# Variants of a minibinder against a HotDog ACOT-type domain

The target was a HotDog ACOT-type domain-containing protein from Sphingomonadales.

Target sequence: MPTEGNPYGVAFGGWLMAQMAQAGGALAAQHSKHQSVVVGANDVRFGHPVEIGDELSVYAEFSKIGRSSMTVDVEAFRRDRHEDEMTKAASGVYTFVAVDRDGKPVQVPALD

Starting binder sequence: MPIFSFEEKKNDPNRLRIQLDLSDPKNPTVKVSSKDPYVRAHAREFRKSFKEYLKELLKAKKQ

Predicted complex (target, then binder):
Amino acid sequence: MPTEGNPYGVAFGGWLMAQMAQAGGALAAQHSKHQSVVVGANDVRFGHPVEIGDELSVYAEFSKIGRSSMTVDVEAFRRDRHEDEMTKAASGVYTFVAVDRDGKPVQVPALD
Amino acid sequence: MPIFSFEEKKNDPNRLRIQLDLSDPKNPTVKVSSKDPYVRAHAREFRKSFKEYLKELLKAKKQ
């Protein structure tokens, strides 16, 4: 019988990974002044589900900058609007490469 | 370096926070920790992405 494909559970996991990539990409674009492409996502872990009505906070922080690549630690936290405590929803390590309009890698500034 | 102890500072070049309020899924609001034009553009796409995602989710539930 039908019980497969709970769209909230599966769909939110995929959507959350996309939002984590967006946050990392924003940080990467701010740093490189170029668009970037996601070339990898590692150590992705999910915790408490994100529910409609929650407040979602996505944090991104550089952990490594290469020549054209940028490694970003990303964590997502959710909070029930009736609670003060945030709970981890997901974490992962995303790698971006800065690219020009032709999709070719370009050099990025070093970390300060 | 643990991100959980993130201290939000304006224009911190090493760190970024994006906050999404899902209390009204038809009109989500987005807050970012930076005024950088690239970050602001991503925040707009973040909000748009969620609206499109919700549409697809609701469409899939009707099937």

All structures and effects on binding reported here were computed, not measured.

## The binder helix and the loops near the target

K61L, near the C-terminal end of the binder helix, left predicted affinity essentially unchanged. The lysine had rested against target Y8, whereas the leucine lay against target P7. Binder L58 picked up the Y8 contact and binder F4 reached target M86, with no net benefit. The starting design remained the running best.

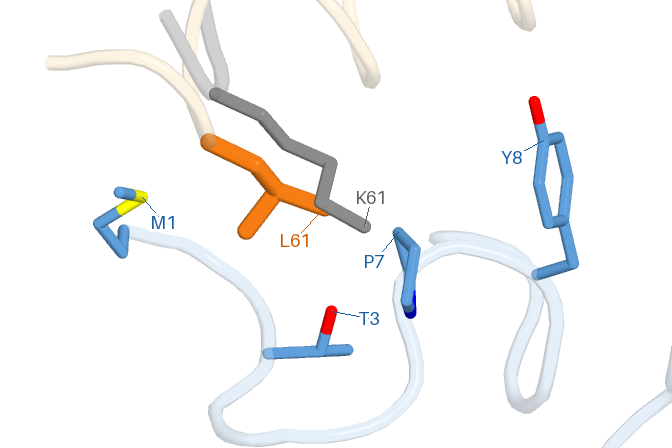
K61L is shown with target M1, T3, P7 and Y8, with the old side chain gray, the new one orange and target residues blue. Only one of the repeated predictions is pictured each time, with dashes for its possible hydrogen bonds; the text goes by what most predictions agree on, which may be fewer bonds.

F50A, in the middle of the helix, greatly increased predicted affinity and became the running best. The phenylalanine had leaned on target W15, while the alanine only grazed target W15 and Q19. Elsewhere, binder Q19 gained a hydrogen bond to target S57. Since less direct contact gave a better result, the ring may have crowded the target helix and kept the binder from seating well.

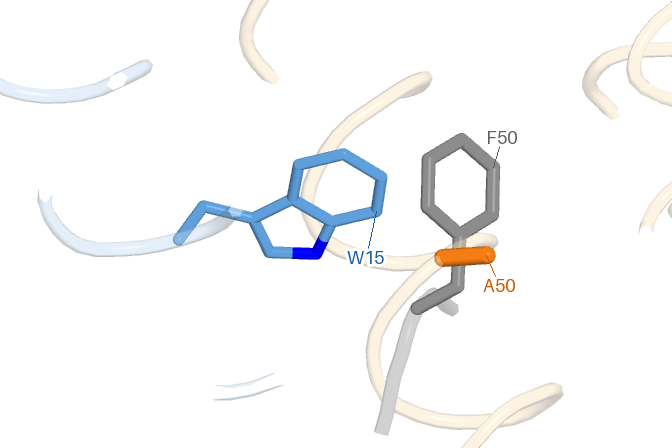
F50A is shown beside target W15.

With S23D, in the loop after the binder's first strand, predicted affinity stayed about the same. The aspartate kept the serine's contact with target R81 and added a salt bridge to it, but the hydrogen bond from binder Q19 to target S57 disappeared. Ion pairs near solvent often return little more than they cost in desolvation, which may apply here. The change was not kept.

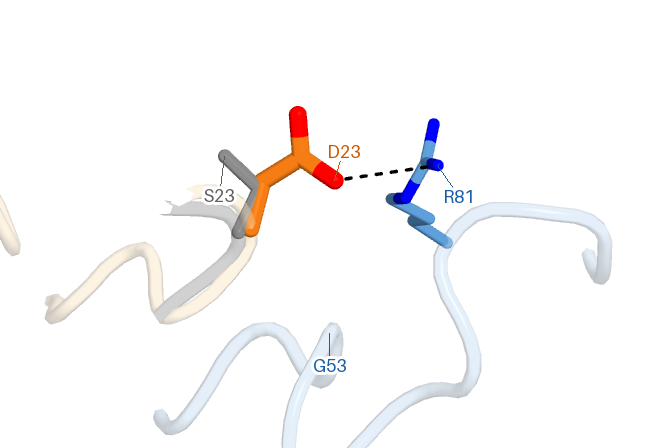
S23D is shown with target G53 and R81.

The helix change L54K was expected to reduce affinity and was dropped. The leucine had made a hydrophobic contact with target I52, whereas the lysine found no stable partner. Contacts of binder L22 with target D54 and binder F46 with target V58 also vanished. Target I52 offers a charged group no side-chain partner, so it probably favors a nonpolar neighbor.

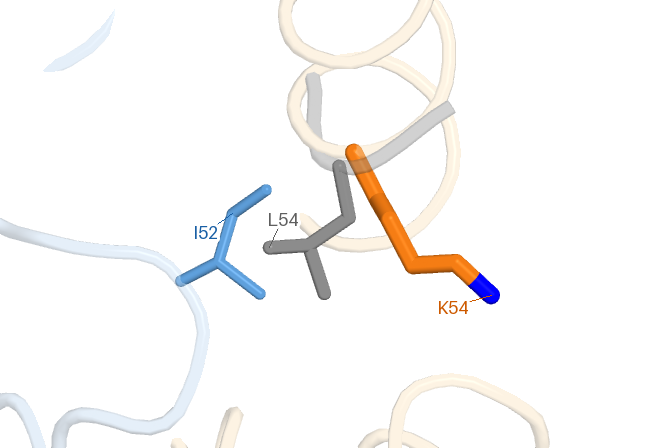
L54K is shown next to target I52.

Predicted affinity also decreased with D36W, in the loop preceding the helix, and the mutant was set aside. The aspartate had touched target Q30 and formed a salt bridge with target K33. The tryptophan spread over target A29, Q30 and K33 without that charge pairing, and binder Y38 lost both its packing against K33 and its hydrogen bond to the K33 backbone. Broader coverage apparently did not make up for these polar interactions.

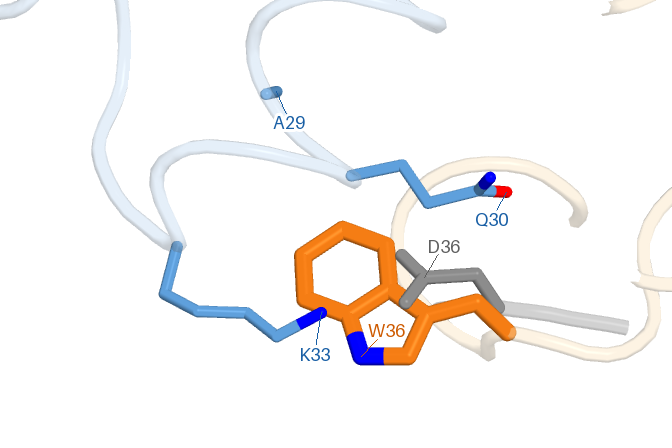
D36W is shown with target A29, Q30 and K33.

L22K, in the loop following the first strand, sharply decreased predicted affinity and was not retained. The leucine had formed main-chain hydrogen bonds with target G53 and D54 and had rested against D54. The mutant could not be placed reliably on the target, so its contacts are unknown. One possibility is that a charged side chain disturbed the loop shape needed for the backbone pairing.

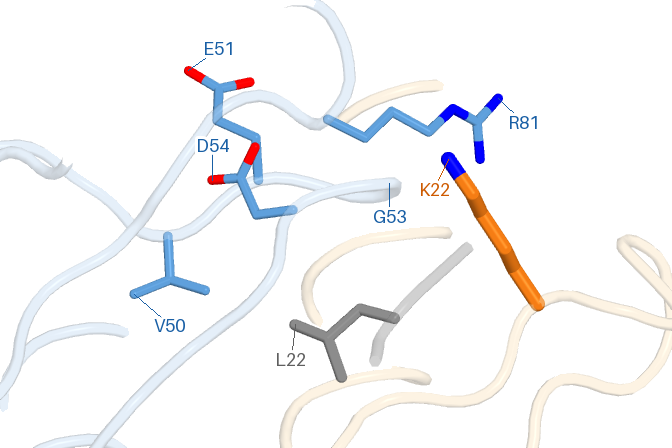
L22K, overlaid on the earlier design's pose, is shown with target V50, E51, G53, D54 and R81.

## The paired strands and their surroundings

R17L, in the binder's first strand, was expected to enhance affinity and joined F50A in the running best. The arginine had contacted target Y59, while the leucine covered both S57 and Y59 on the target strand. Binder M1 also moved against Y59 as binder F6 left it. A compact nonpolar side chain seems to suit this face of the sheet better than a long, charged one.

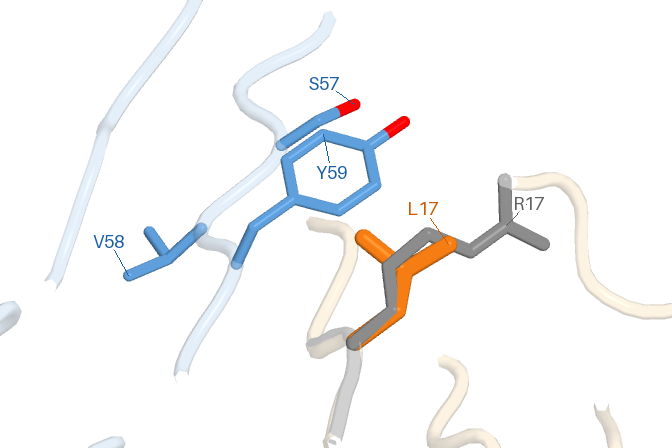
R17L is shown with target S57, V58 and Y59.

The double mutant L17Y/L57F, altering the strand and the helix, showed a large decrease in predicted affinity, and neither change was kept. The tyrosine retained target Y59 but lost target S57, while the phenylalanine kept target I52 and added target P7. Binder P2 gained contacts with target Y59, F77 and M86, whereas binder M1 lost target Y59 and E75 and binder L22 no longer rested on target D54. Either aromatic ring may have been too bulky, but their effects could not be separated.

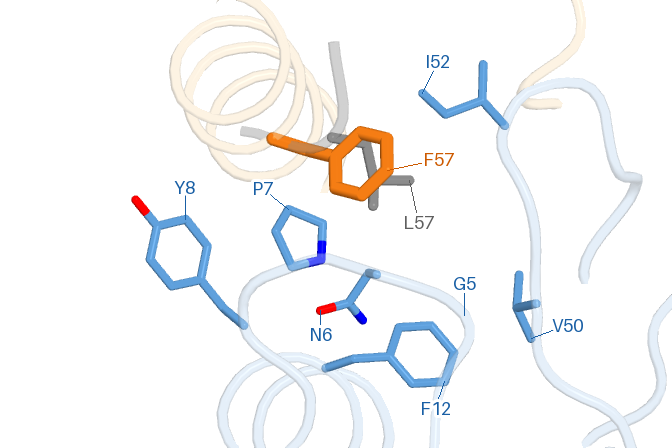
L57F is shown among target residues including P7, Y8, F12, V50 and I52.

Predicted affinity decreased with the strand change L20K, so the leucine stayed. The lysine preserved the backbone pairing and side-chain contact with target L56 and added hydrogen bonds to target Q19 and Q22. However, binder H42 lost its hydrogen bond to target Q22 and its contact with target G25, and binder M1 left target Y59. The new bonds probably failed to repay the cost of burying a charge and competing with H42.

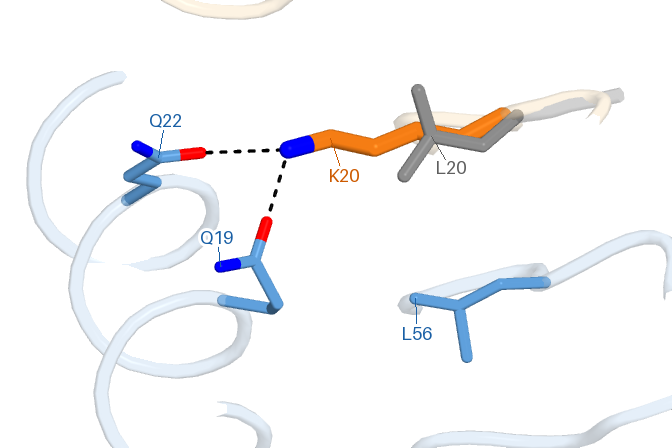
L20K is shown with target Q19, Q22 and L56.

## The N-terminal loop and the helix–helix contact

I3P/F46M, in the N-terminal loop and the helix, increased predicted affinity, and both changes entered the running best. The proline kept the isoleucine's contacts with target Y59 and F77 and added target M86. The methionine, like the phenylalanine, lay against target Q19 and Q22 and hydrogen-bonded through its backbone to that Q19, but it reached target A23 in place of V58. Binder S49 lost its hydrogen bond to target Q19. This mutant alone did not show which change mattered.

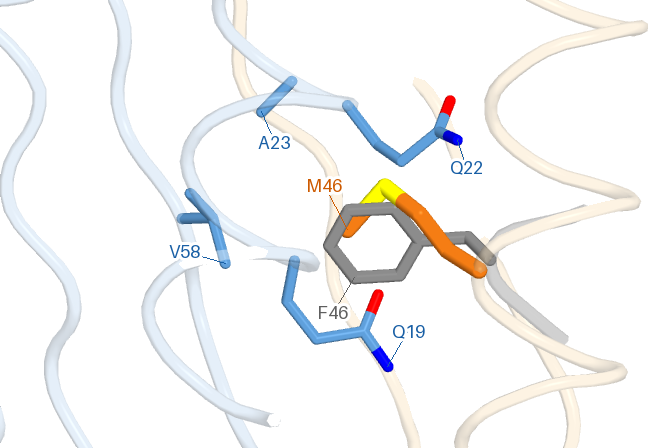
F46M is shown with target Q19, Q22, A23 and V58.

The reversion M46F, with binder P3 left in place, was expected to reduce affinity and was not adopted. The ring returned to target V58 and gave up A23, and binder S49 regained its hydrogen bond to target Q19. Binder M1 lost target Y59, E61 and E75, while binder P2 met target Y59 and M86. This comparison isolated a benefit of methionine, whose flexible chain probably fits the target helix better than a rigid ring does.

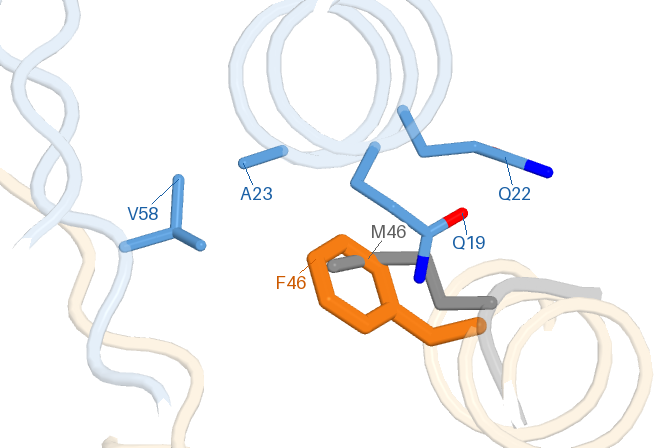
M46F is shown with target Q19, Q22, A23 and V58.

At the same position, M46R decreased predicted affinity, and the methionine was again retained. The methionine's close fit gave way to glancing contacts with target Q19, Q22 and A26. Binder Y38 lost its hold on target K33, and binder P25 left target I52. New contacts from binder L20, S23 and S49 to target W15, R81 and Q19, respectively, did not compensate. Flexibility alone thus seemed insufficient, and the site appeared to prefer a side chain that is also nonpolar.

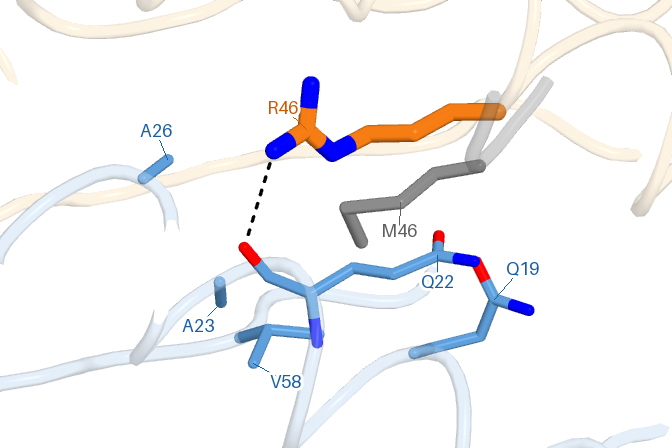
M46R is shown with target Q19, Q22, A23, A26 and V58.

## The binder strand and its flanking loops

Q19R, in the binder strand, had no appreciable effect on predicted affinity and was not carried forward. The glutamine had touched target E55 and S57 and hydrogen-bonded to S57. The arginine formed a salt bridge with target E55 and hydrogen bonds with target S57 and Y59, and binder L57 gained a contact with target Y8. The richer polar network may have been offset by the cost of desolvating and ordering a long side chain.

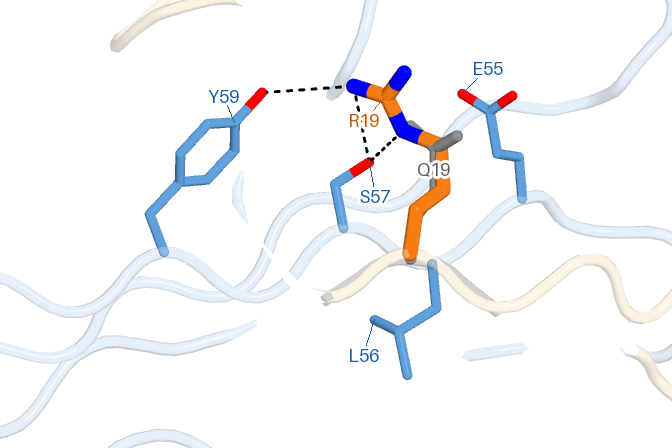
Binder Q19R is shown with target E55, L56, S57 and Y59.

Predicted affinity held steady with the loop change P25V, and the proline was kept. The proline had sat against target I52, which the valine only brushed. This contact therefore seemed to contribute little, unlike the one that binder L54 made with the same target residue.

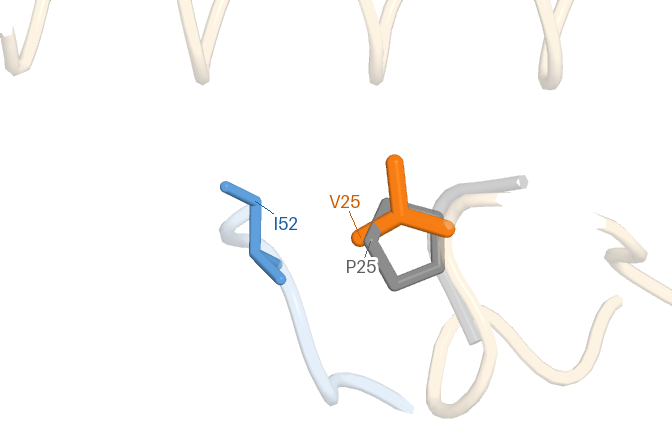
P25V is shown beside target I52.

N14L, just before the strand, was expected to leave affinity much as it was, so the running best did not change. Both residues formed a main-chain hydrogen bond with target F62, and the leucine also reached target L111. The useful interaction here probably belongs to the backbone.

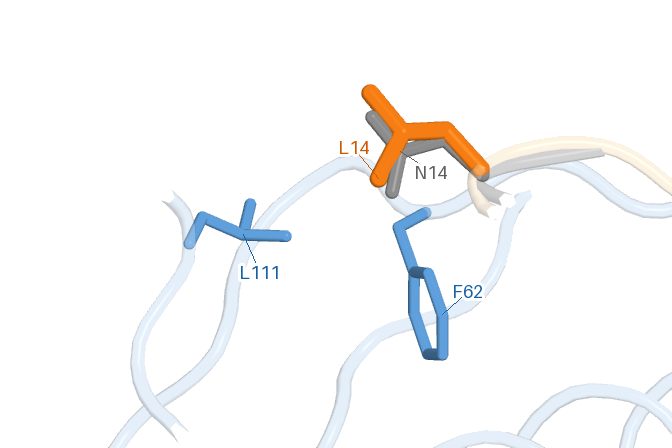
N14L is shown with target F62 and L111.

The loop change S23A made little difference to predicted affinity and was not taken up. Serine and alanine alike only skimmed target G53, D54 and R81. Binder M1 lost target Y59, E61 and E75, while binder P2 gained target Y59 and M86 and binder L57 gained target Y8. Together with S23D, this suggested that position 23 tolerates a range of small residues.

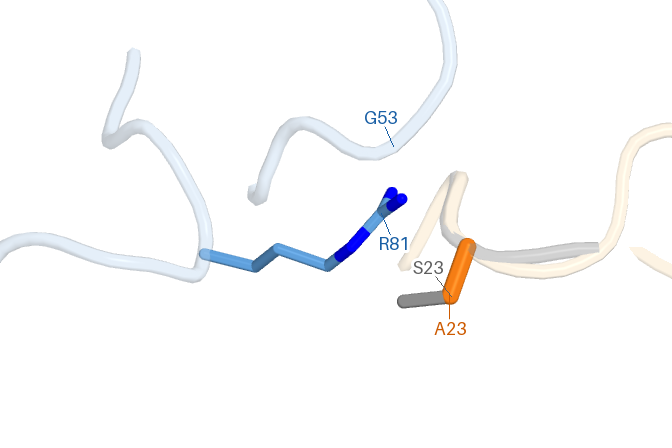
S23A is shown with target G53, D54 and R81.

## The interface as a whole

The best design overall was I3P/R17L/F46M/F50A. Its predicted affinity was far higher than that of the starting design, and its interface was modelled with confidence.

Final binder sequence: MPPFSFEEKKNDPNRLLIQLDLSDPKNPTVKVSSKDPYVRAHAREMRKSAKEYLKELLKAKKQ

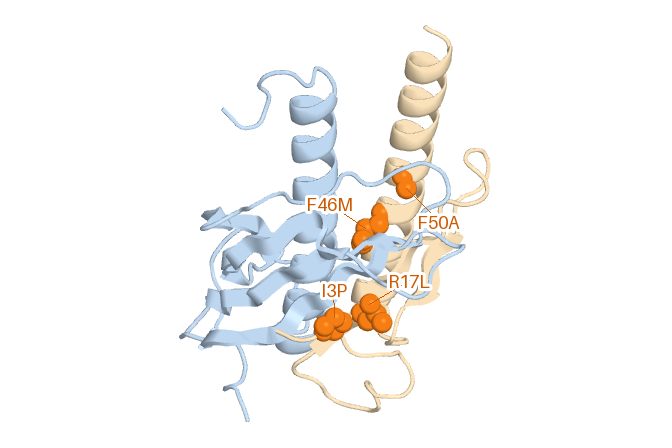
The final complex is shown with the target pale blue, the binder pale orange and the side chains that differ from the start as orange spheres.

The predictions favored a binder whose backbone pairs with the target's strand and adjoining loop, from F62 to G53, through binder positions 14, 16, 18, 20 and 22. Along this stretch they favored leucine at 17, against target S57 and Y59, and leucine over lysine at 20 and especially 22. On the binder helix, they favored a flexible nonpolar methionine at 46, a small residue at 50 near target W15, and leucine at 54 against target I52. In the preceding loop, aspartate at 36, paired with target K33, was preferred to tryptophan.

By the same predictions, the things to avoid were positive charge at binder positions 20, 22, 46 and 54, phenylalanine at 46 or 50, and the combination L17Y/L57F. The changes tried at binder positions 14, 19, 23, 25 and 61 made little difference, even when they added a salt bridge. Overall, the predictions favored intact backbone pairing and well-sized nonpolar side chains over simply adding contacts.